Researcher: The target is the HTH-type transcriptional regulator ImmR from Bacteroides.

Target sequence: MSEDVILFSRNLMFVRKLIGVTQSGLAEKLGVKPNTISNYEKEVTAPDFKILMKLCKLFCLPADTMLNTLLTHADLENKSEWLLNVRRNFNLNDVDLPPSPAESIAVENGDHLYVKQLLEQLERKDETIMSLNRRIGRLEYEIELLKKGEGG

Starting minibinder sequence: SSDDDEIKENEERAMRLYIMIMSMVVNGEIPKKIAVLAILEIKKKYKISLEKLKEIMNEGFQFVVENSGDDMMRFIRKFFDSQGEILKLVEKLS

Modelled complex:
């Protein structure tokens, strides 16, 4: 597996999820089995050039982009038209995508206090999550050591 | 250096807080007004430029997409749309 294959697999998963298509839905459009899409995303197999070109046409993205660029939200920014065009290729309706009229913000006196309290709460939750992640990492390392000891 | 490490840690924390705020918006727990104010407060507290904030918001969305299963596709779509609206207001008020 090359680094270019790794980028393709991640980009495939990223774009597929962003546009809202299941692995089965993509497989249907490509004329392959859903398991084949799963294997592409897990780097088990790579698509041939014919499948790659179909993907690029469906996603409205250049092959060079799919293979060599780490796609981000910023690369797809201002992309409501792109997203609608790509979703049209998959015959998807945006049933739960309400239009967003222009909004004004009226800031009330209590809003700043509420925001401060909210952020303090979220910061405490973040600290707890990071502590738990460190604990999990230590436990995973200890398990790995026990596995090596069994082999020795 | 240690200063660069602290800046990177703060930016990562800001990204995680951003994700939490947006999850609350998508789930209907807070209105977009409160999210905009909270994001502006994060920008102020962590001394983040508007350009870096936009990068953090994009990285946060990317993290969510990469770490969510297919059962979360409605959530991802609502996150994306809400982020677009919130960013416009953040830019206007910055």

Modeller: Every structure and every effect on binding here is a computed prediction, not a measurement.

Researcher: The first trial is N58E/F61R/D70Q. In the binder's third helix, Asn58 grazes target His73 and Ala74, and Phe61 rests on His73. Loop residue Asp70 forms a salt bridge with target Arg16. What happens?

Modeller: The set is predicted to be neutral, so the starting design remains the baseline. The pose shifts and none of the new residues holds a steady contact, which suggests the original contacts are dispensable here.

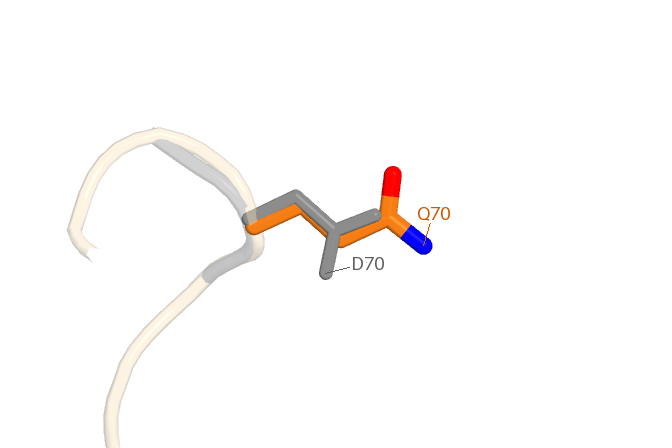
D70Q, with the old binder overlaid on the new pose and no target residue near enough to draw; close-ups show old side chains in gray, new ones in orange and target residues in blue. In every panel, a dashed line is a polar contact in that particular model; only those that persist from model to model count as bonds in the text.

Researcher: What about R16Y? The binder's Arg16, in the first helix, pairs with target Asp126 and lies against Met130.

Modeller: It is predicted to be strongly deleterious and is dropped. No reliable pose emerges. Tyrosine lacks arginine's positive charge and flexible reach, so losing the pairing with Asp126 is a likely cause.

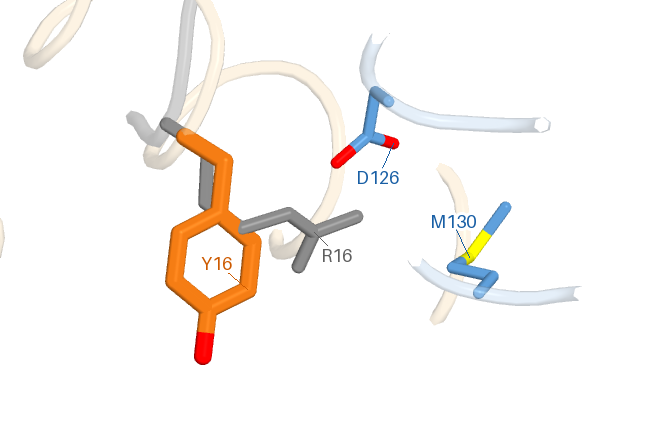
R16Y beside target Asp126 and Met130.

Researcher: In N58D/F79M/Q83L, binder Asn58 and the fourth helix's Gln83 only brush the target around His73, while Phe79 has no steady partner.

Modeller: The ranking is about level, and the baseline stays. Asp58 hydrogen-bonds to target Thr72 and the His73 backbone, Leu83 leans on His73, and Met79 remains unengaged. These added contacts bring no net predicted gain.

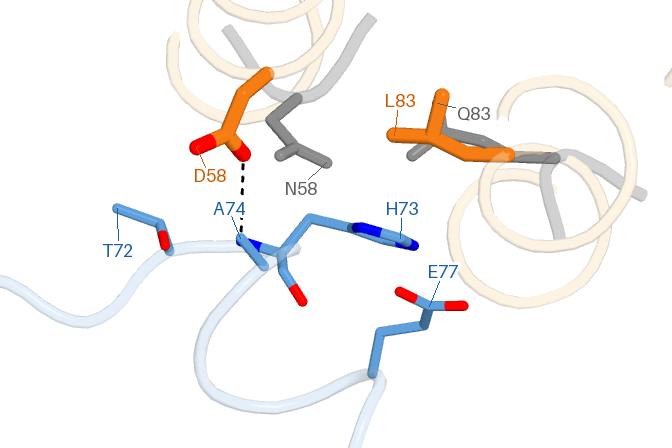
N58D and Q83L near target Thr72, His73, Ala74 and Glu77.

Researcher: And K33R? Binder Lys33, in the second helix, hydrogen-bonds to the backbone of target Ala106 and forms a salt bridge with Asp111.

Modeller: It is computed to be neutral and is not kept. Arginine pairs with target Glu108 as well as Asp111 but gives up the backbone bond. Either positive side chain seems to suit this acidic patch.

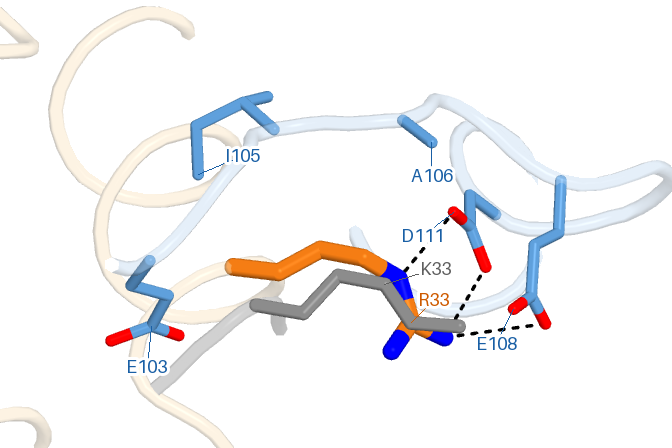
K33R with target Ala106, Glu108 and Asp111.

Researcher: S68E alters a binder loop residue whose backbone hydrogen-bonds to target Lys17.

Modeller: The modelled interaction is essentially unchanged, as is the baseline. Glutamate keeps the same bond, presumably because a backbone contact depends little on the side chain.

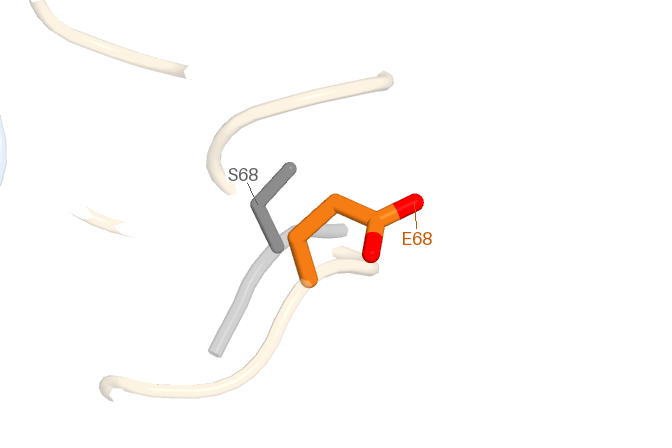
S68E, with no target residue close enough to be drawn.

Researcher: How does I21L/I42M/L89I fare? Binder Ile21, in the first helix, touches target Leu122. Ile42 in the second touches Leu119, and Leu89 in the fourth touches Ile105.

Modeller: It ranks alongside the baseline and is set aside. Each replacement keeps its partner, and Leu21 also reaches target Leu118. These nonpolar surfaces appear to accept similarly sized hydrophobic side chains.

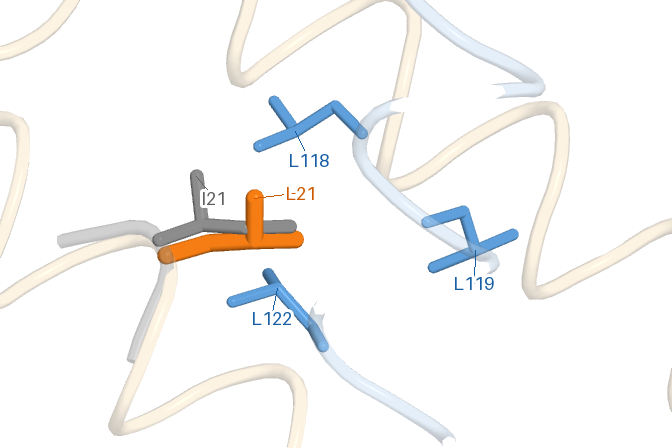
I21L among target Leu118, Leu119 and Leu122.

Researcher: Next is L17V/Q62R/L89G. Binder Leu17, in the first helix, lies against target Leu122 and Glu123. Gln62, in the third, skims Arg10 and Phe14, and Leu89 meets Ile105.

Modeller: The predicted effect is neutral, so nothing carries forward. Val17 retains target Leu122, and Gly89 loses Ile105. Arg62 rests on target Leu70 but sits near the like-charged Arg10. Gains and losses may cancel, though Leu89 looks dispensable.

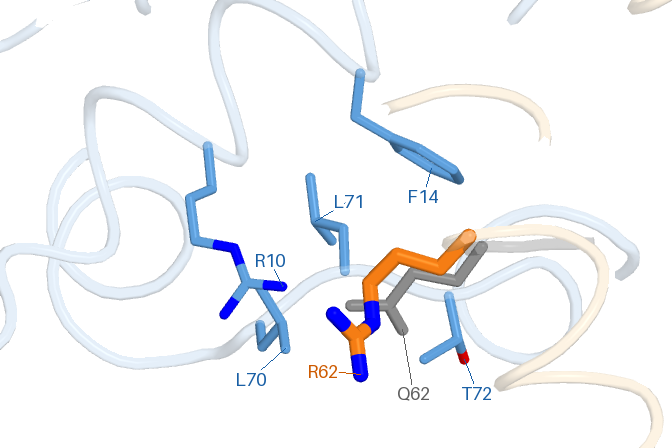
Q62R near target Arg10, Phe14 and Leu70.

Researcher: Consider I21S/A38R/R77K. Binder Ile21 contacts target Leu122, Ala38 in the second helix contacts Leu119, and Arg77 in the fourth sits near the positive Arg87.

Modeller: This is predicted to destabilize the complex severely and is discarded. The pose becomes too uncertain to read contacts from. Placing polar serine and bulky, charged arginine against leucines is a plausible cause, but the substitutions cannot be separated.

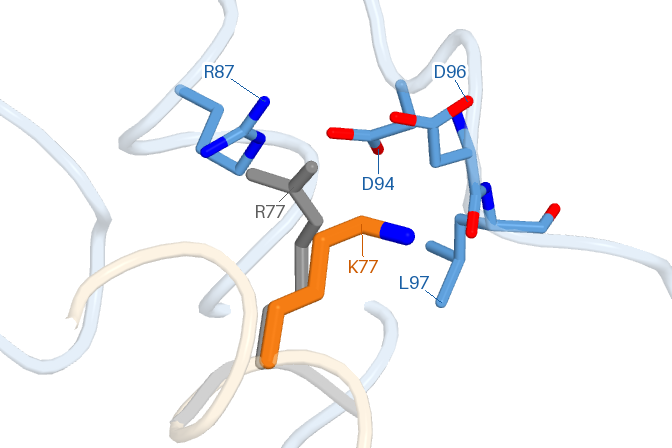
R77K, with the variant overlaid on the earlier pose, near target Arg87, Asp94, Asp96 and Leu97.

Researcher: What of I34H/V36Y/F61H? In the binder's second helix, Ile34 nestles against target Asp111, Tyr114 and Val115, and Val36 against Ile105. Phe61 rests on target His73.

Modeller: There is no appreciable predicted change, and the baseline stands. His34 and His61 keep those neighbors and add hydrogen bonds to target Asp111 and His73 respectively, while Tyr36 hardly reaches Ile105. Histidine probably fits because both sites offer a polar partner.

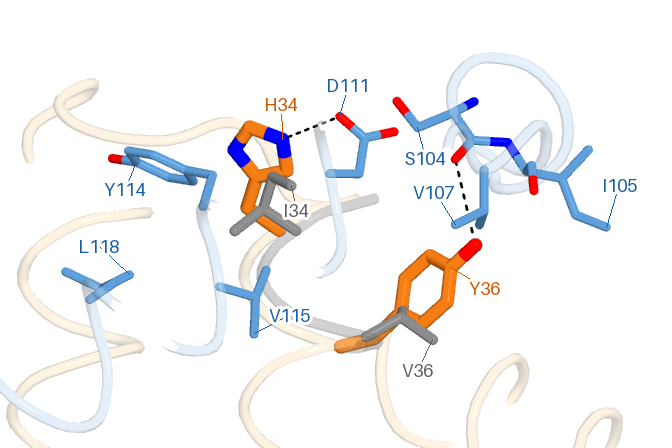
I34H and V36Y with target Ile105, Asp111, Tyr114 and Val115.

Researcher: I21R changes only binder Ile21, which sits against target Leu122.

Modeller: The design ranks far lower and is rejected, with no dependable pose. Leucine is tolerated here, whereas both variants with a polar residue fare badly, so the position probably needs a hydrophobic side chain.

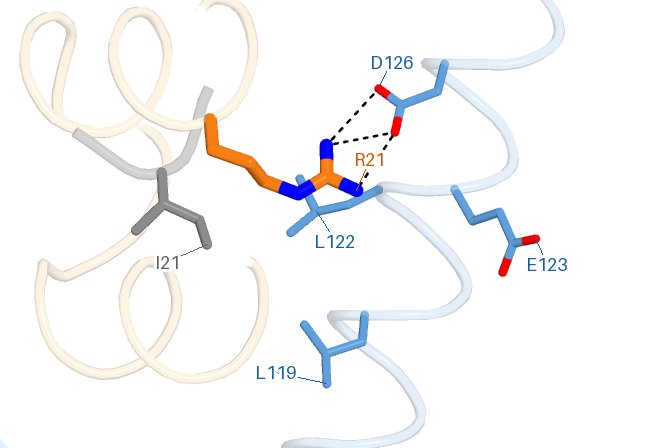
I21R near target Leu119, Leu122, Glu123 and Asp126.

Researcher: And D81F? Binder Asp81, in the fourth helix, has no steady contact with the target.

Modeller: It is predicted to be beneficial and becomes the baseline. Phe81 settles against target Lys79, Ser80 and Leu83, probably covering nonpolar surface that aspartate cannot use. Elsewhere, binder Phe61 and Gln62 engage target Thr72, the glutamine through a hydrogen bond.

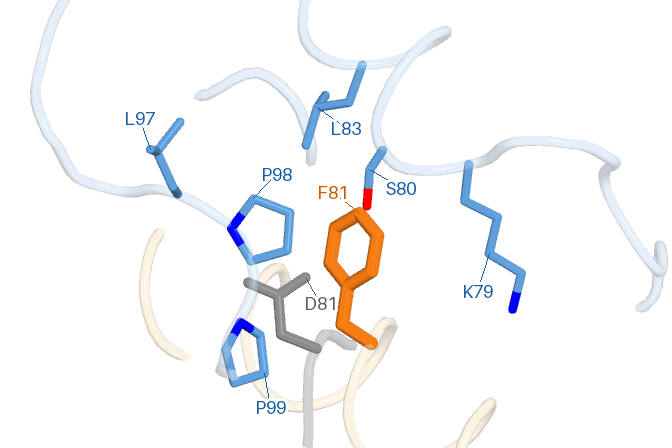
D81F with target Lys79, Ser80, Leu83 and Pro98.

Researcher: On that baseline comes K33Q/L37V/V65A. Binder Lys33 touches target Ile105 and pairs with Asp111, and nearby Leu37 contacts Asp111 and Val115. Val65, in the third helix, rests on Phe14 and bonds through its backbone to Lys17.

Modeller: The modelled interaction gets much weaker, so these are dropped. Gln33 has a hydrogen bond to target Asp111 in place of the salt bridge. Val37 meets Val107, His112 and Val115, and Ala65 keeps its backbone bond but loses Phe14. Binder Phe61 and Gln62 also leave Thr72. Lost charge and lost packing could both contribute.

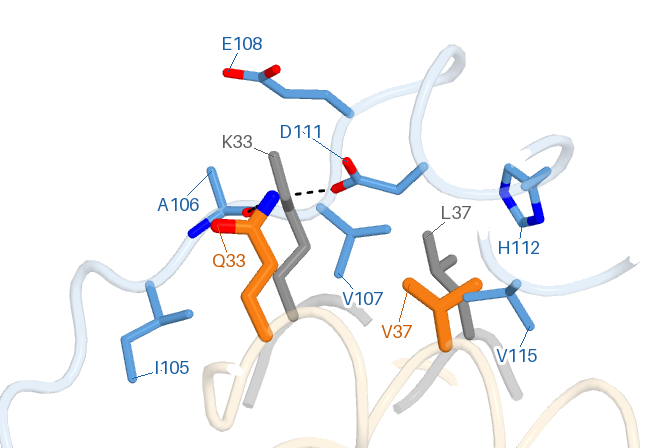
K33Q and L37V near target Ile105, Val107, Asp111, His112 and Val115.

Researcher: What does R74N do? Binder Arg74, in the fourth helix, lies against target Asp96 and forms a salt bridge with it.

Modeller: It is computed to be highly unfavorable and is not retained. Asn74 has no steady partner, and the binder's third helix loses contacts with target Thr72 and His73. The cost could come from that wider rearrangement, so this does not show that the salt bridge is required.

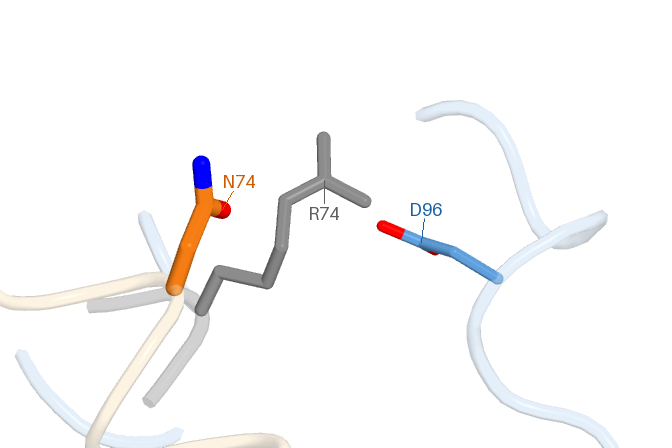
R74N beside target Asp96.

Researcher: Take I19F/M24K/M73P. In the binder's first helix, Ile19 has no steady partner and Met24 touches target Leu118 and Leu122. Met73, in the fourth, contacts Lys17, Gly20 and Val21.

Modeller: The combination is predicted to be neutral, leaving the baseline as it is. Phe19 stays unengaged, Lys24 keeps target Leu118 but approaches the positive Lys125, and Pro73 keeps only Gly20. The contacts do not explain why these losses cost so little.

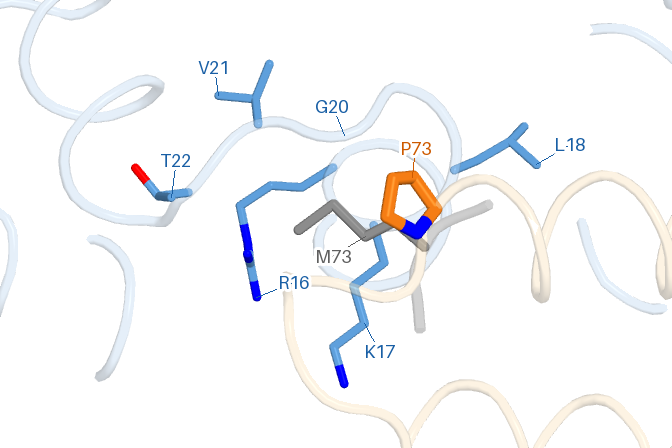
M73P near target Lys17, Gly20 and Val21.

Researcher: How about F80L? Binder Phe80, in the fourth helix, sits among target Phe14, Leu18 and Lys79.

Modeller: It ranks lower, so phenylalanine stays. Leu80 touches target Leu18 and His73 but not Phe14 or Lys79, and the third helix's contacts with Thr72 slip too. The larger aromatic ring probably fills this site better.

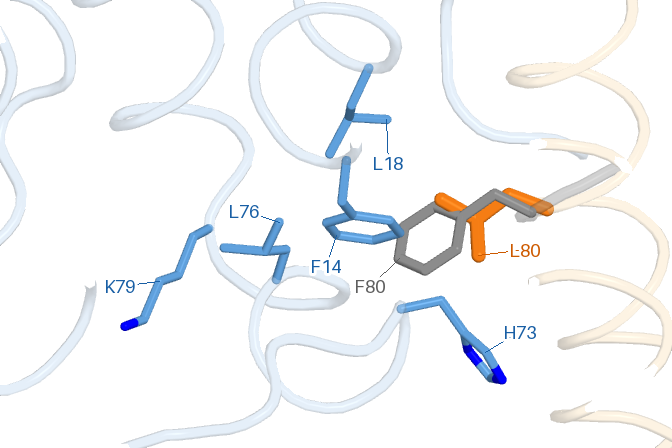
F80L among target Phe14, Leu18, His73 and Lys79.

Researcher: In L17Y/K45N/I76Y, binder Leu17 contacts target Leu122 and Glu123, Lys45 in the second helix pairs with Glu123, and Ile76 in the fourth touches Lys17.

Modeller: A large destabilization is predicted, and the baseline is kept. Tyr17 extends to target Asp126, Asn45 loses its partner, and Tyr76 stays on Lys17. Binder Arg13 and Met20 lose target Asp126, and Met24 loses Leu122. Tyr17 may be crowding the first helix, though this trial does not isolate it.

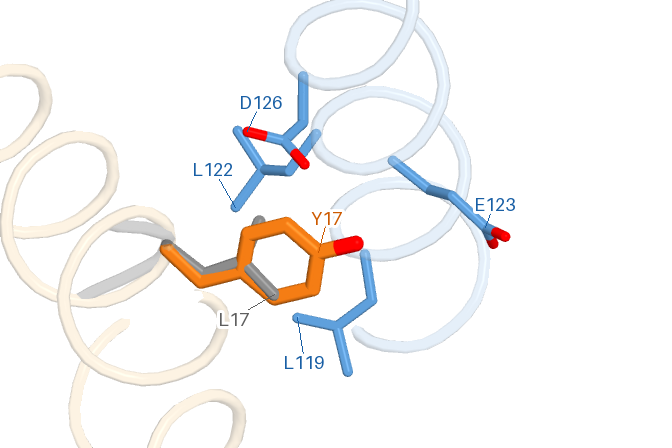
L17Y near target Leu119, Leu122, Glu123 and Asp126.

Researcher: What about K45L/F61L/R74L? Binder Lys45 and Arg74 form salt bridges with target Glu123 and Asp96 respectively, and Phe61 lies against Phe14 and Thr72.

Modeller: The modelled interaction gets stronger, and all three join Phe81 in the baseline. Leu61 keeps both partners, while Leu45 and Leu74 merely graze target Leu119 and Asp96. Binder Val36, Asn58 and Val65 gain contacts with target Ile105, Thr72 and Met13 respectively. Neither salt bridge is therefore essential in the prediction. Leucine favors helices more than asparagine does, which might explain the contrast with R74N, but no single substitution can be credited.

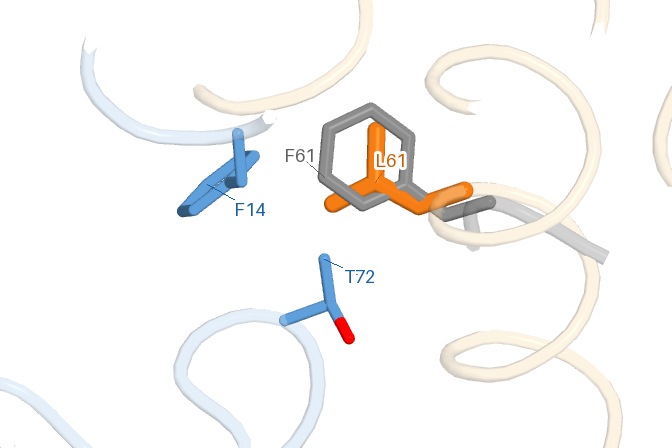
F61L with target Phe14 and Thr72.

Researcher: And Q62D? Binder Gln62 now rests against target Arg10 and Thr72, and hydrogen-bonds to the threonine.

Modeller: It is predicted to be markedly deleterious and is left out. Asp62 gains a salt bridge with target Arg10 but loses Thr72, as does binder Leu61. Aspartate may be too short to bridge the site. Arginine, tolerated here on the starting design, is also longer.

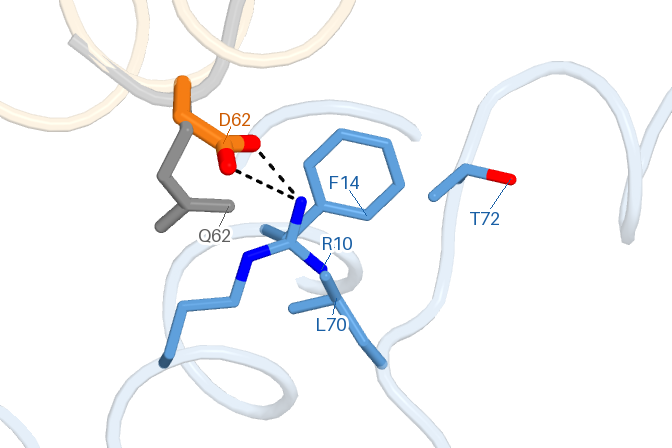
Q62D near target Arg10, Phe14, Leu70 and Thr72.

Researcher: Which design comes out best overall?

Modeller: The one carrying K45L/F61L/R74L/D81F. It ranks far higher than the start, and its interface is predicted with confidence.

Final sequence: SSDDDEIKENEERAMRLYIMIMSMVVNGEIPKKIAVLAILEIKKLYKISLEKLKEIMNEGLQFVVENSGDDMMLFIRKFFFSQGEILKLVEKLS

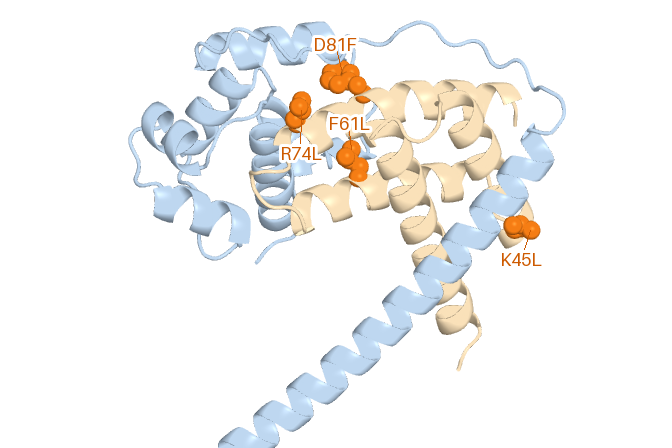
The final complex, with the target in pale blue, the binder in pale orange and side chains that differ from the start as orange spheres.

Researcher: So what does this target want from a binder?

Modeller: The predictions favor hydrophobic packing flanked by positive charges along the target helix bearing Val115, Leu118, Leu119 and Leu122. Binder positions 17, 21, 37 and 42 suit aliphatic side chains, and 21 appears sensitive even though it has no steady contact in the final model. Binder Arg13 and Arg16 pair with target Asp126, while lysine or arginine at 33 suits Glu108 and Asp111.

Across the rest of the interface, the predictions favor phenylalanine at binder position 80, against target Phe14 and Leu18, and at 81, against Lys79, Ser80 and Leu83. Leu61 and Val65 cover target Phe14, and Gln62 hydrogen-bonds to Thr72. Leucines at binder positions 45 and 74 are favored as a set with Leu61.

They disfavor tyrosine at binder position 16, arginine at 21, aspartate at 62, asparagine at 74 and leucine at 80. Serine at 21, arginine at 38, tyrosine at 17 and the K33Q/L37V/V65A set also call for caution, though those substitutions appear only in combinations. An extra salt bridge or hydrogen bond does not by itself improve predicted binding, particularly when the surrounding packing is lost.